Designing a minibinder against ribosomal protein uL22c

Our target is uL22c, a protein of the large ribosomal subunit in the chloroplasts of flowering plants. The site is a mostly helical surface with adjoining loops, where hydrophobic side chains lie among charged ones.

Here is the target: MTNQKTVADTSSKKNSNSSKEIRVVGKRMGISFLKAQRIIDQIRGRSYEETLMILELMPYRASYLILKLVYSAAANANHNMGLNEANLVLTSAEVNKGIIVKRLRPRAQGRSYMIKRPTCHIKIVLKEKSFMDQSKT

And here is the starting binder, 84 residues long: DDPVDLMLSHPEKLFSKKGRKKFKRASKRYIKRMRERGSIKRLKLLLRMLERLSEDEYARKHYGKFLDERIEEVKRIIAELESQ

Modelled complex:
């Protein structure tokens, strides 16, 4: 019964050398935990190319915010490590609840009311799979 | 696990007037960008998604001709790129 690897059902390796992966954290993203979780569950383990397609084509605000995070991570990998974006895989993607941002909105009559905006933290790990990409074009 | 399942789980967003307009614009833009990059792999991924979406009766009702046109366009582009 003791199954320690509950999340790595399709992944061959958990960690690689730091030179082969990029980790990005989106802190206090303006997405509710539940909405972000649904999208993150669908993209975890997919190639960068498939992830971009999914996120670009979905007409959801949460998809757009997550797309920006993933795009930034891939650009970081390309710029800082020279990695080919076509060879990247989302090896890990997690969502955690963030704080609720409270804002008071003044009214013309001197009254205020509070607006509560949920946030979450999203962690993305990209890893290159250059040995699995044999031929192209 | 199919990305189409996520899209279909929220039909009001995908099939509203606004959602349809956004999806149509995004798919056309995506096709142009992938053709310009010569990305056969991404075009094949898109083709699989479009064909899977076209299998759904509700999606065909709201997108019908558009899906057929994009599927044909993507197939044509893939054939052009593979012949190079």
């Amino acid at each position: 019964m003791t199954n320690q690897k509950t999340v790595a059902d399709t992944s061959s390796k958990k960690n690689s050398n730091s030179s082969k992966e990029i980790r990005v954290v989106g802190k206090r993203m303006g997405i509710s935990f539940l909405k972000a979780q649904r999208i993150i569950d669908q993209i975890r383990g997919r190639s960068y190319e498939e992830t971009l397609m999914i996120l670009e084509l979905m007409p959801y605000r949460a998809s757009y915010l997550i797309l920006k995070l993933v795009y930034s991570a891939a650009a970081n990998a390309n710029h800082n490590m020279g990695l080919n974006e076509a060879n990247l895989v989302l090896t890990s993607a997690e969502v955690n609840k963030g704080i609720i941002v409270k804002r008071l909105r003044p009214r013309a009559q001197g009254r205020s009311y509070m607006i509560k905006r949920p946030t979450c933290h999203i962690k993305i790990v990209l890893k290159e799979k250059s040995f699995m990409d044999q031929s192209k074009t | 696990d199919d990305p189409v399942d996520l899209m279909l789980s929220h039909p009001e967003k995908l099939f509203s007037k606004k959602g349809r307009k956004k999806f149509k614009r995004a798919s056309k833009r995506y096709i142009k960008r992938m053709r310009e990059r010569g990305s056969i792999k991404r075009l094949k991924l898109l083709l699989r998604m479009l064909e899977r979406l076209s299998e759904d009766e509700y999606a065909r009702k709201h997108y019908g001709k558009f899906l057929d046109e994009r599927i044909e366009e993507v197939k044509r582009i893939i054939a052009e790129l593979e012949s190079q």

At the outset, binder helix 1 lies against target I39, Q42, I54 and M58, while helix 2 meets the target loop at P59 and Y60. Helices 3 and 4 cover target M53 and L57 and form salt bridges to E56 and E49.

All the structures and effects on binding we discuss are computed, and none has been tested experimentally. Each trial mutates the best design so far, which we call the parent, and mutations always refer to the binder.

Trial 1. For Y30K, predicted affinity declines from the parent. Y30, in binder helix 3, rests against target M53 and E56. Lysine might seem a good partner for that glutamate, but the variant has no reliable modelled pose. Perhaps a flexible, charged chain cannot replace the ring's broad packing surface.

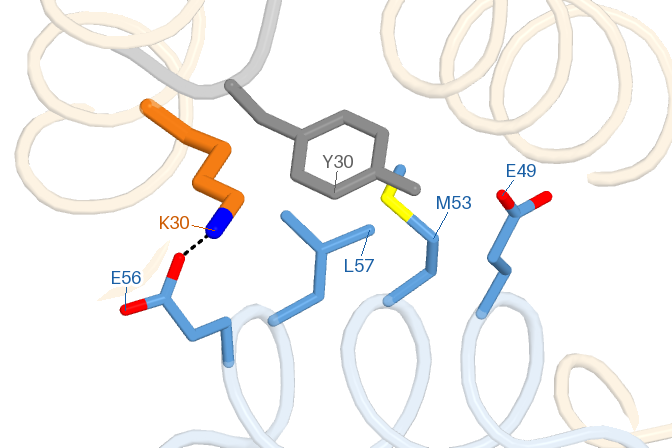
Y30K is shown with target E49, M53, E56 and L57, with the old side chain in gray, the new one in orange and target residues in blue. Throughout, dashed lines are the polar contacts of just the one model drawn; the discussion ignores those that don't recur across predictions.

Trial 2. Y30W+R42K makes predicted binding far weaker. In the parent, Y30 covers target M53 and E56, and R42 in helix 4 forms a salt bridge with target E49. Although the mutations preserve aromatic character and positive charge, the binder cannot be placed with confidence, and we cannot separate their effects.

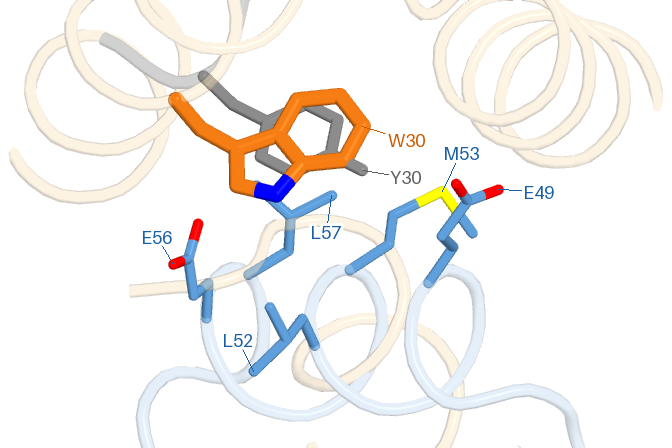
Y30W is laid onto the parent's pose beside target E49, L52, M53, E56 and L57.

Trial 3. When D1P+P3L is introduced, predicted binding improves. At the binder's N-terminus, proline keeps the backbone hydrogen bond to target R46. In helix 1, P3 meets only target I54, whereas leucine also reaches M53 and M58. Fuller coverage of this hydrophobic patch plausibly helps, though either mutation could contribute. We carry both forward.

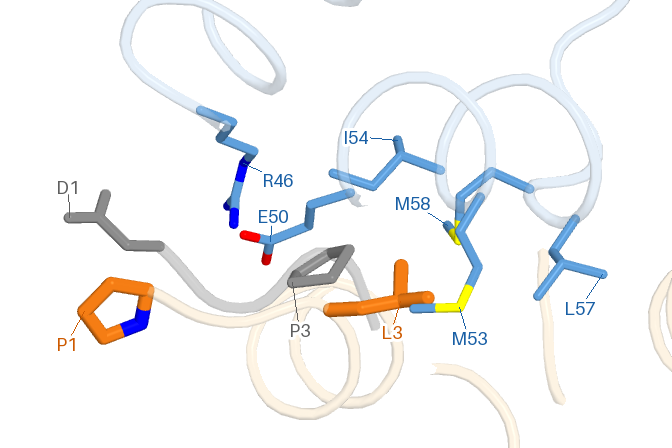
D1P+P3L is shown with target R46, M53, I54 and M58.

Trial 4. With P1D+K13E, expected affinity falls below the parent's. In helix 2, K13 sits near the like charge of target R38, while glutamate pairs with target K35 and touches Y60. That looks attractive, but binder position 1 loses its hydrogen bond to target R46, and packing on target M53 and L57 thins. These losses may outweigh the new salt bridge.

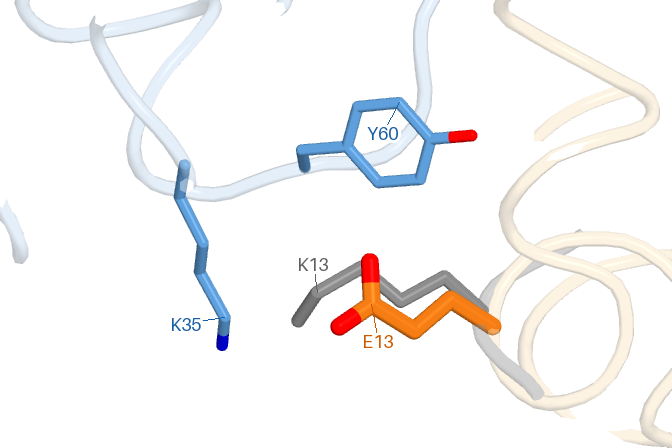
K13E appears beside target K35 and Y60, with the parent laid onto the new pose.

Trial 5. P1D alone makes modelled binding weaker. The backbone hydrogen bond to target R46 disappears, although binder M49 gains contact with target L57. Proline may steady the terminus in this parent. Notice that the previous decline therefore need not come from K13E.

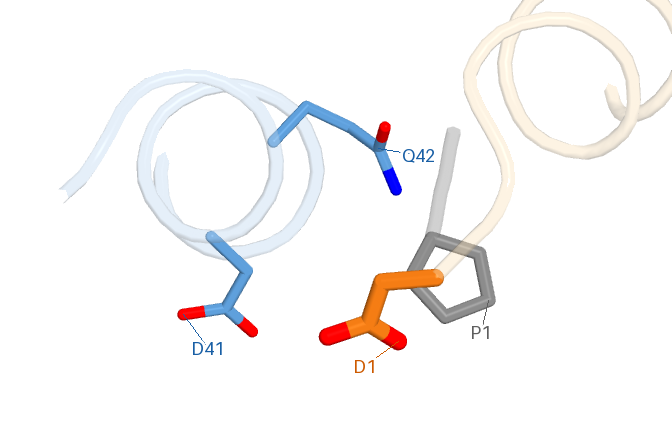
P1D appears near target D41 and Q42, with the parent laid onto the new pose.

Trial 6. When Y30L+K41S enters the parent, predicted binding weakens. Leucine touches target M53, E56 and L57, just as tyrosine does. Serine in helix 4 removes a positive charge near target K129 but gives up packing on E49. Farther away, binder P1 loses its bond to target R46, and binder L3 leaves target M53. The cost could come from either mutation.

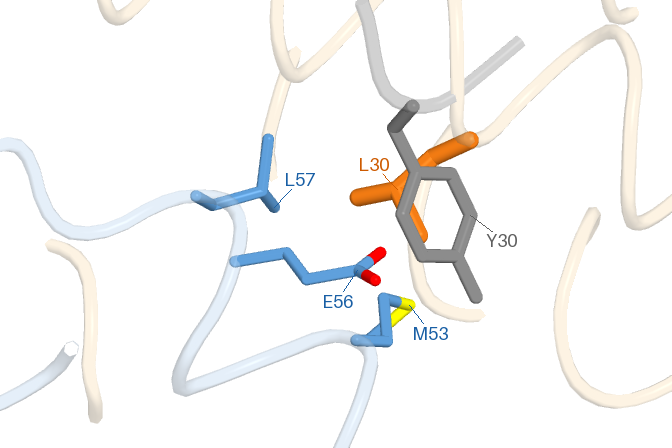
Y30L is shown with target M53, E56 and L57.

Trial 7. For P1D+M34F, computed affinity improves on the parent. In helix 3, M34 has no lasting contact, whereas phenylalanine settles against target M53. The pose shifts: binder L6 gains target R38 and I39, while the bond from position 1 to target R46 and the salt bridge from binder R33 to target E56 are lost. Since P1D alone is unfavorable, we infer that F34 supplies the gain, as aromatic rings pack well against methionine. Both mutations go forward.

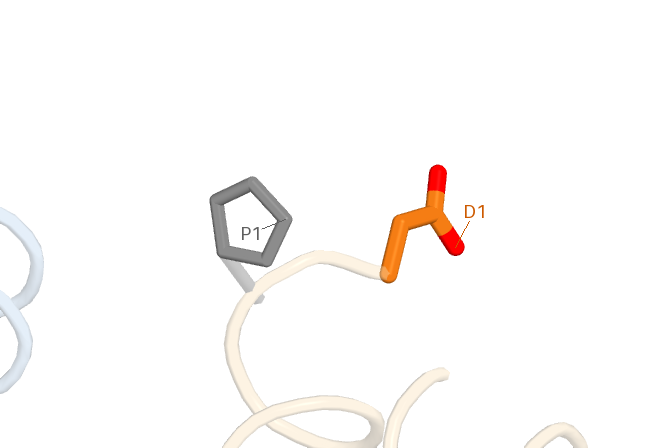
P1D is shown with the parent laid onto the new pose and no target residue close enough to draw.

Trial 8. L3R+F34M makes predicted binding much weaker. Binder L3 lies against target Q42 and I54, but arginine only grazes target R46. Methionine at 34 gives up the contact with target M53, and the pose shifts, taking binder L6 off target R38 and I39. Lost packing in both helices probably explains the large drop.

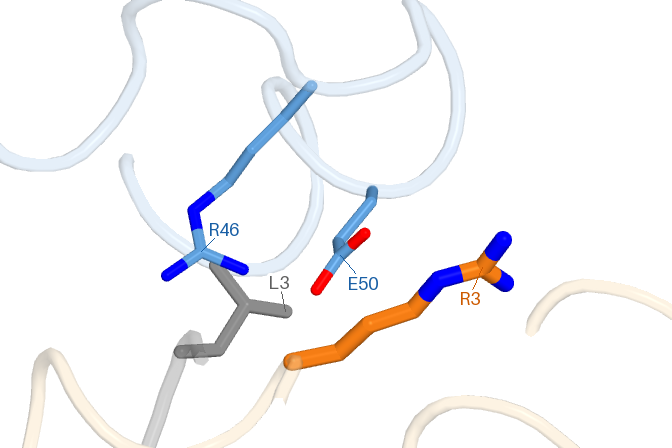
L3R appears near target R46 and E50, with the parent laid onto the new pose.

Trial 9. When we introduce R29K+Y30F, predicted binding is greatly weakened. These helix 3 neighbors both engage target E56 in the parent, R29 through a salt bridge and Y30 through a hydrogen bond. Lysine has a shorter reach and phenylalanine lacks the hydroxyl, so that arrangement may fail. With no dependable pose for the variant, this remains a guess.

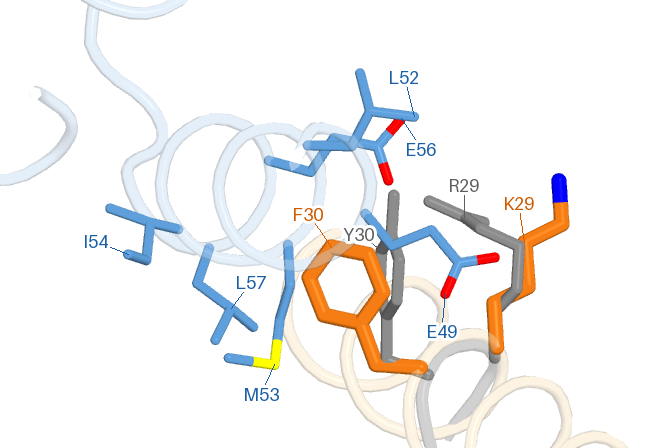
R29K+Y30F is laid onto the parent's pose near target L52, M53, E56 and L57.

Trial 10. With S9Q, expected affinity stays about level with the parent's. Serine in helix 1 only brushes target R38 and Y60, while the longer glutamine hydrogen-bonds to R38. Elsewhere, binder M7 loses target M58. An exposed hydrogen bond competes with water, which may be why it adds so little. We keep serine.

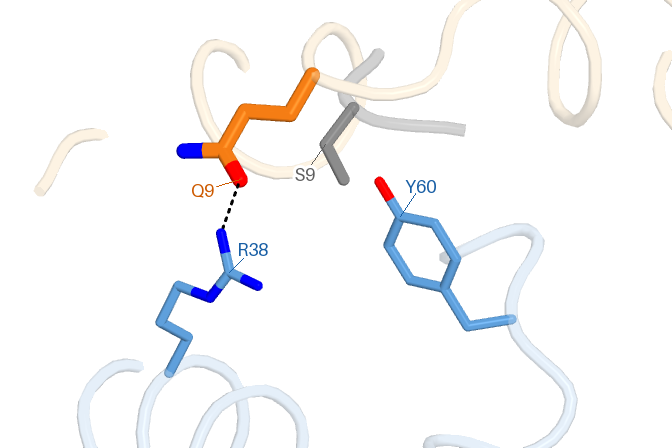
S9Q is shown with target R38 and Y60.

Trial 11. L46W+M49V makes computed binding far weaker. In the parent's helix 4, L46 touches target M53 and M49 touches target L57. Tryptophan may crowd the interface, while valine is shorter and less suited to a helix. No trustworthy pose emerges to distinguish these explanations.

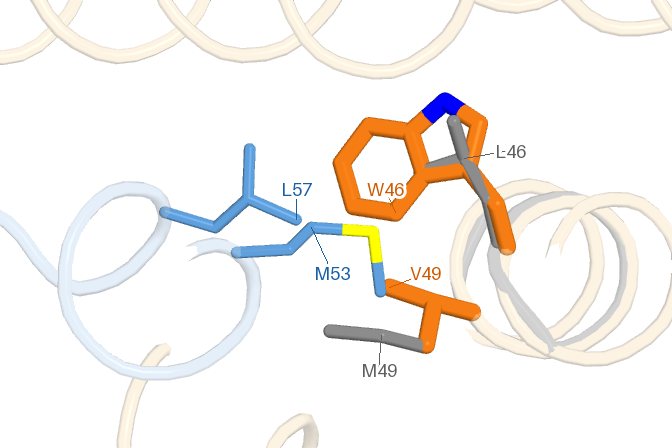
L46W+M49V is laid onto the parent's pose beside target M53 and L57.

Trial 12. When R42A is introduced, predicted binding improves greatly. The arginine in helix 4 hydrogen-bonds to target S47, pairs with E49 and leans on E50, but also lies near the positive K129. Alanine simply rests against target E49. Binder F34 now reaches that glutamate too, and binder S9 hydrogen-bonds to target Y60. Removing bulk and charge repulsion may let the binder seat better, even at the price of a salt bridge. This becomes the parent.

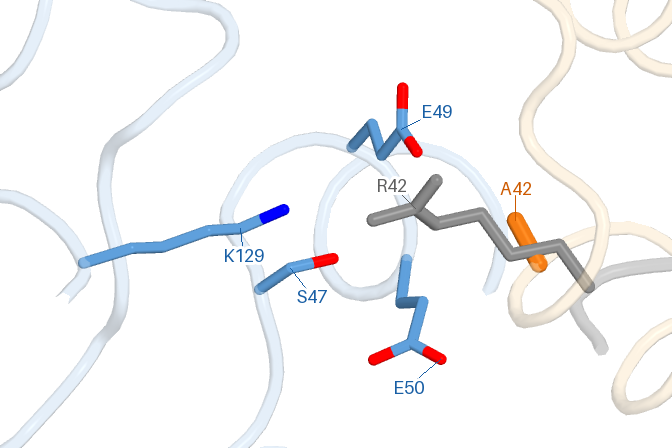
R42A is shown with target S47, E49, E50 and K129.

Trial 13. For Y30T+F34V, the prediction is a decline in affinity. Threonine keeps contact with target M53 and a hydrogen bond to E56, but loses tyrosine's packing and backbone bond to L52. Valine falls short of target E49 and M53. Two small, branched residues probably cannot fill the space these rings occupy along helix 3.

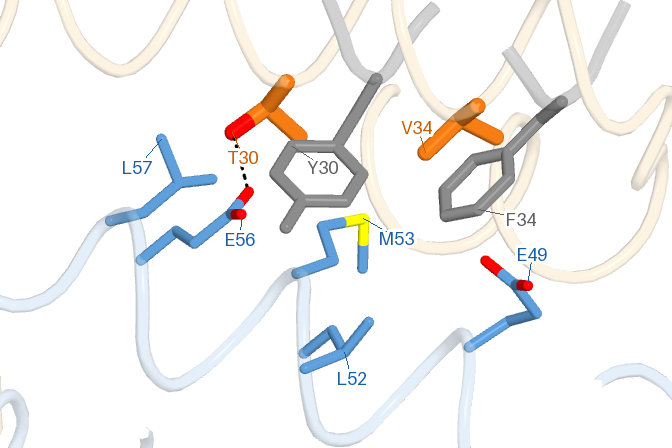
Y30T+F34V is shown with target E49, L52, M53 and E56.

Trial 14. L14M+A26R makes expected binding much weaker. Methionine in helix 2 firms up a marginal contact with target P59. Arginine in helix 3 keeps alanine's contact with target E56 and adds P59 and a hydrogen bond to the M58 backbone. Yet the pose shifts, and helix 1 loses contacts with target Q42, I39 and Y60. The added bulk may lever the binder out of place.

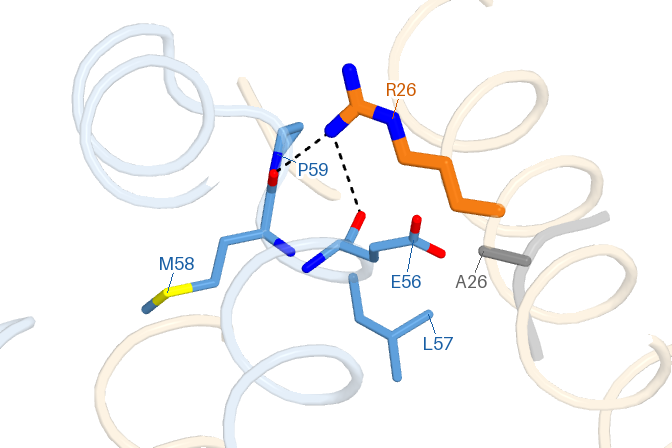
A26R is shown with target E56, L57, M58 and P59.

Trial 15. When K13I+Y30I enters the parent, modelled binding weakens sharply. Isoleucine at 13 retains lysine's contacts with target P59 and Y60. Isoleucine at 30 still touches target L52 and M53, but cannot make tyrosine's hydrogen bonds, and binder L3 loses target Q42. The contacts point toward position 30, although this pair does not isolate it.

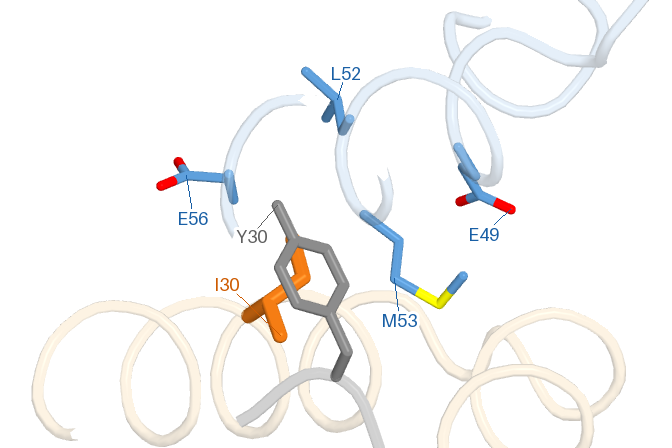
Y30I is shown with target E49, L52, M53 and E56.

Trial 16. With F34M, predicted affinity drops far below the parent's. The ring covers target E49 and M53, whereas methionine finds no stable partner. Helix 1 also loses packing on target I39, Q42 and L57. This single mutation suggests that F34 helps position the whole binder, and that hydrophobicity alone is insufficient here.

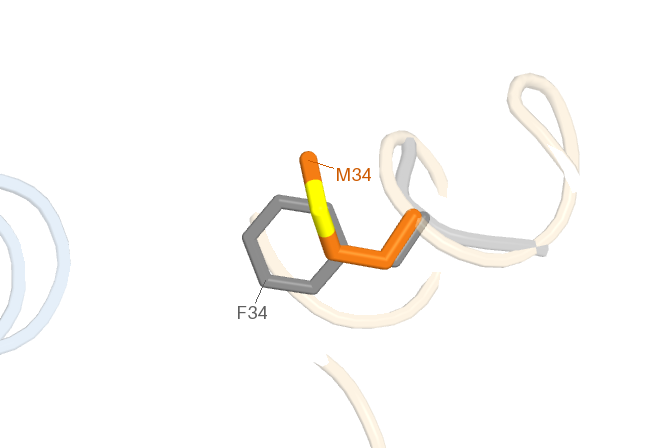
F34M is shown with the parent laid onto the new pose and no target residue near enough to draw.

Trial 17. H10Y+L45F makes predicted binding far weaker. In the loop after helix 1, tyrosine keeps histidine's contact with target Y60 and adds K35. In helix 4, phenylalanine retains target R46, M53 and I54 but loses E50. Binder S9 switches its hydrogen bond from target Y60 to R38. These modest changes do not explain so large a decline.

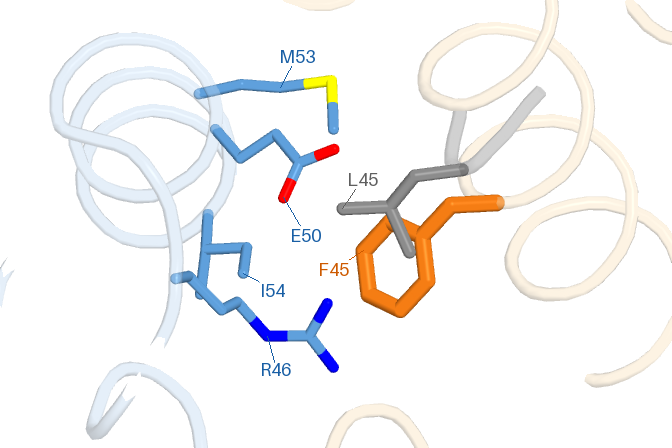
L45F is shown with target R46, E50, M53 and I54.

Trial 18. When Y30L is introduced alone, computed binding is greatly weakened. Leucine lies against target M53, E56 and L57, but the hydrogen bonds to E56 and the L52 backbone are gone. Helix 1 also loses contacts with target Q42 and R38. Tyrosine seems to suit this spot by combining a broad ring with a hydroxyl at its tip.

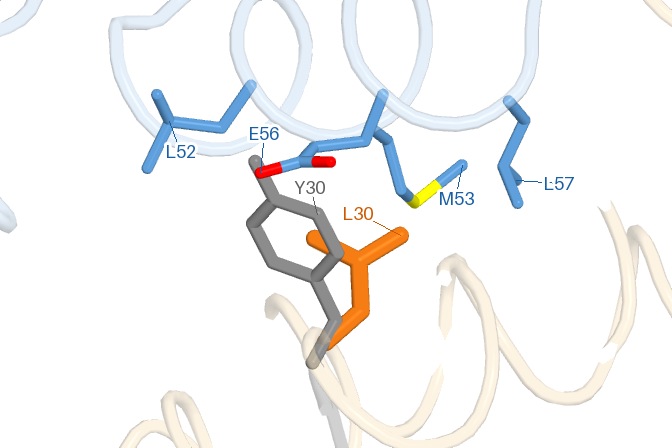
Y30L appears beside target L52, M53, E56 and L57, with the parent laid onto the new pose.

Trial 19. For H10T, predicted affinity is essentially that of the parent. Threonine preserves histidine's packing against target Y60 and adds a backbone hydrogen bond to it. This loop position apparently does not need a ring, but with no clear gain we keep histidine.

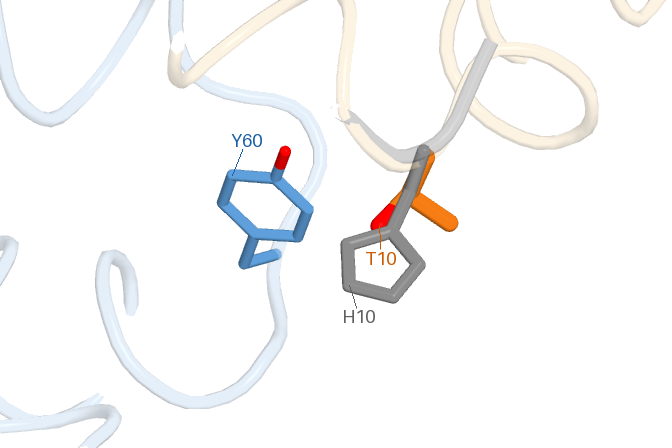
H10T is shown with target Y60.

The best design overall comes from trial 12. It carries P3L+M34F+R42A, with position 1 back to its original aspartate. Its interface is modelled with confidence, and it is predicted to bind far better than the starting design.

Here is its sequence: DDLVDLMLSHPEKLFSKKGRKKFKRASKRYIKRFRERGSIKALKLLLRMLERLSEDEYARKHYGKFLDERIEEVKRIIAELESQ

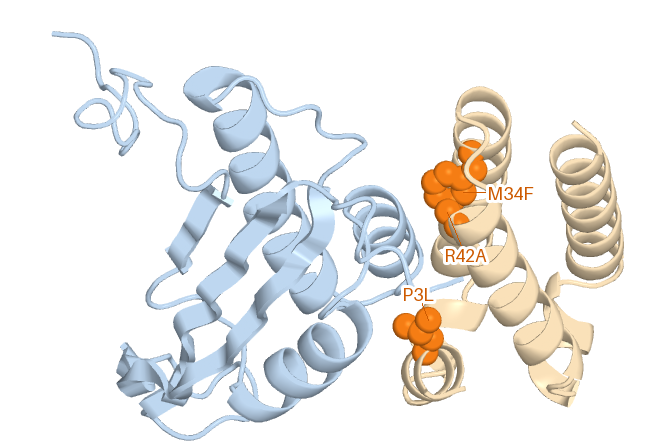
The final complex shows the target in pale blue and the binder in pale orange, with the side chains changed by P3L+M34F+R42A as orange spheres.

So what does this target want? The predictions favor hydrophobic coverage around target M53, led by two aromatic residues on binder helix 3. Position 34 does best with phenylalanine, and position 30 with tyrosine, which also hydrogen-bonds to target E56 and the L52 backbone. Binder leucines 3, 45 and 46 extend the packing across target M53 and I54, while binder L6 spans target I39, M58 and Y60. At the edges, binder R29 and R37 pair with target E56 and E49, and position 42 favors a small, neutral alanine over arginine near target K129.

Binder positions 9 and 10 tolerate the single polar replacements tried. The predictions argue against replacing either ring with an aliphatic chain and, less certainly because the mutations come in pairs, against charge at position 3 or extra bulk at 26, 45 and 46. Above all, they favor keeping helices 1 and 3 seated together over adding an isolated hydrogen bond or salt bridge.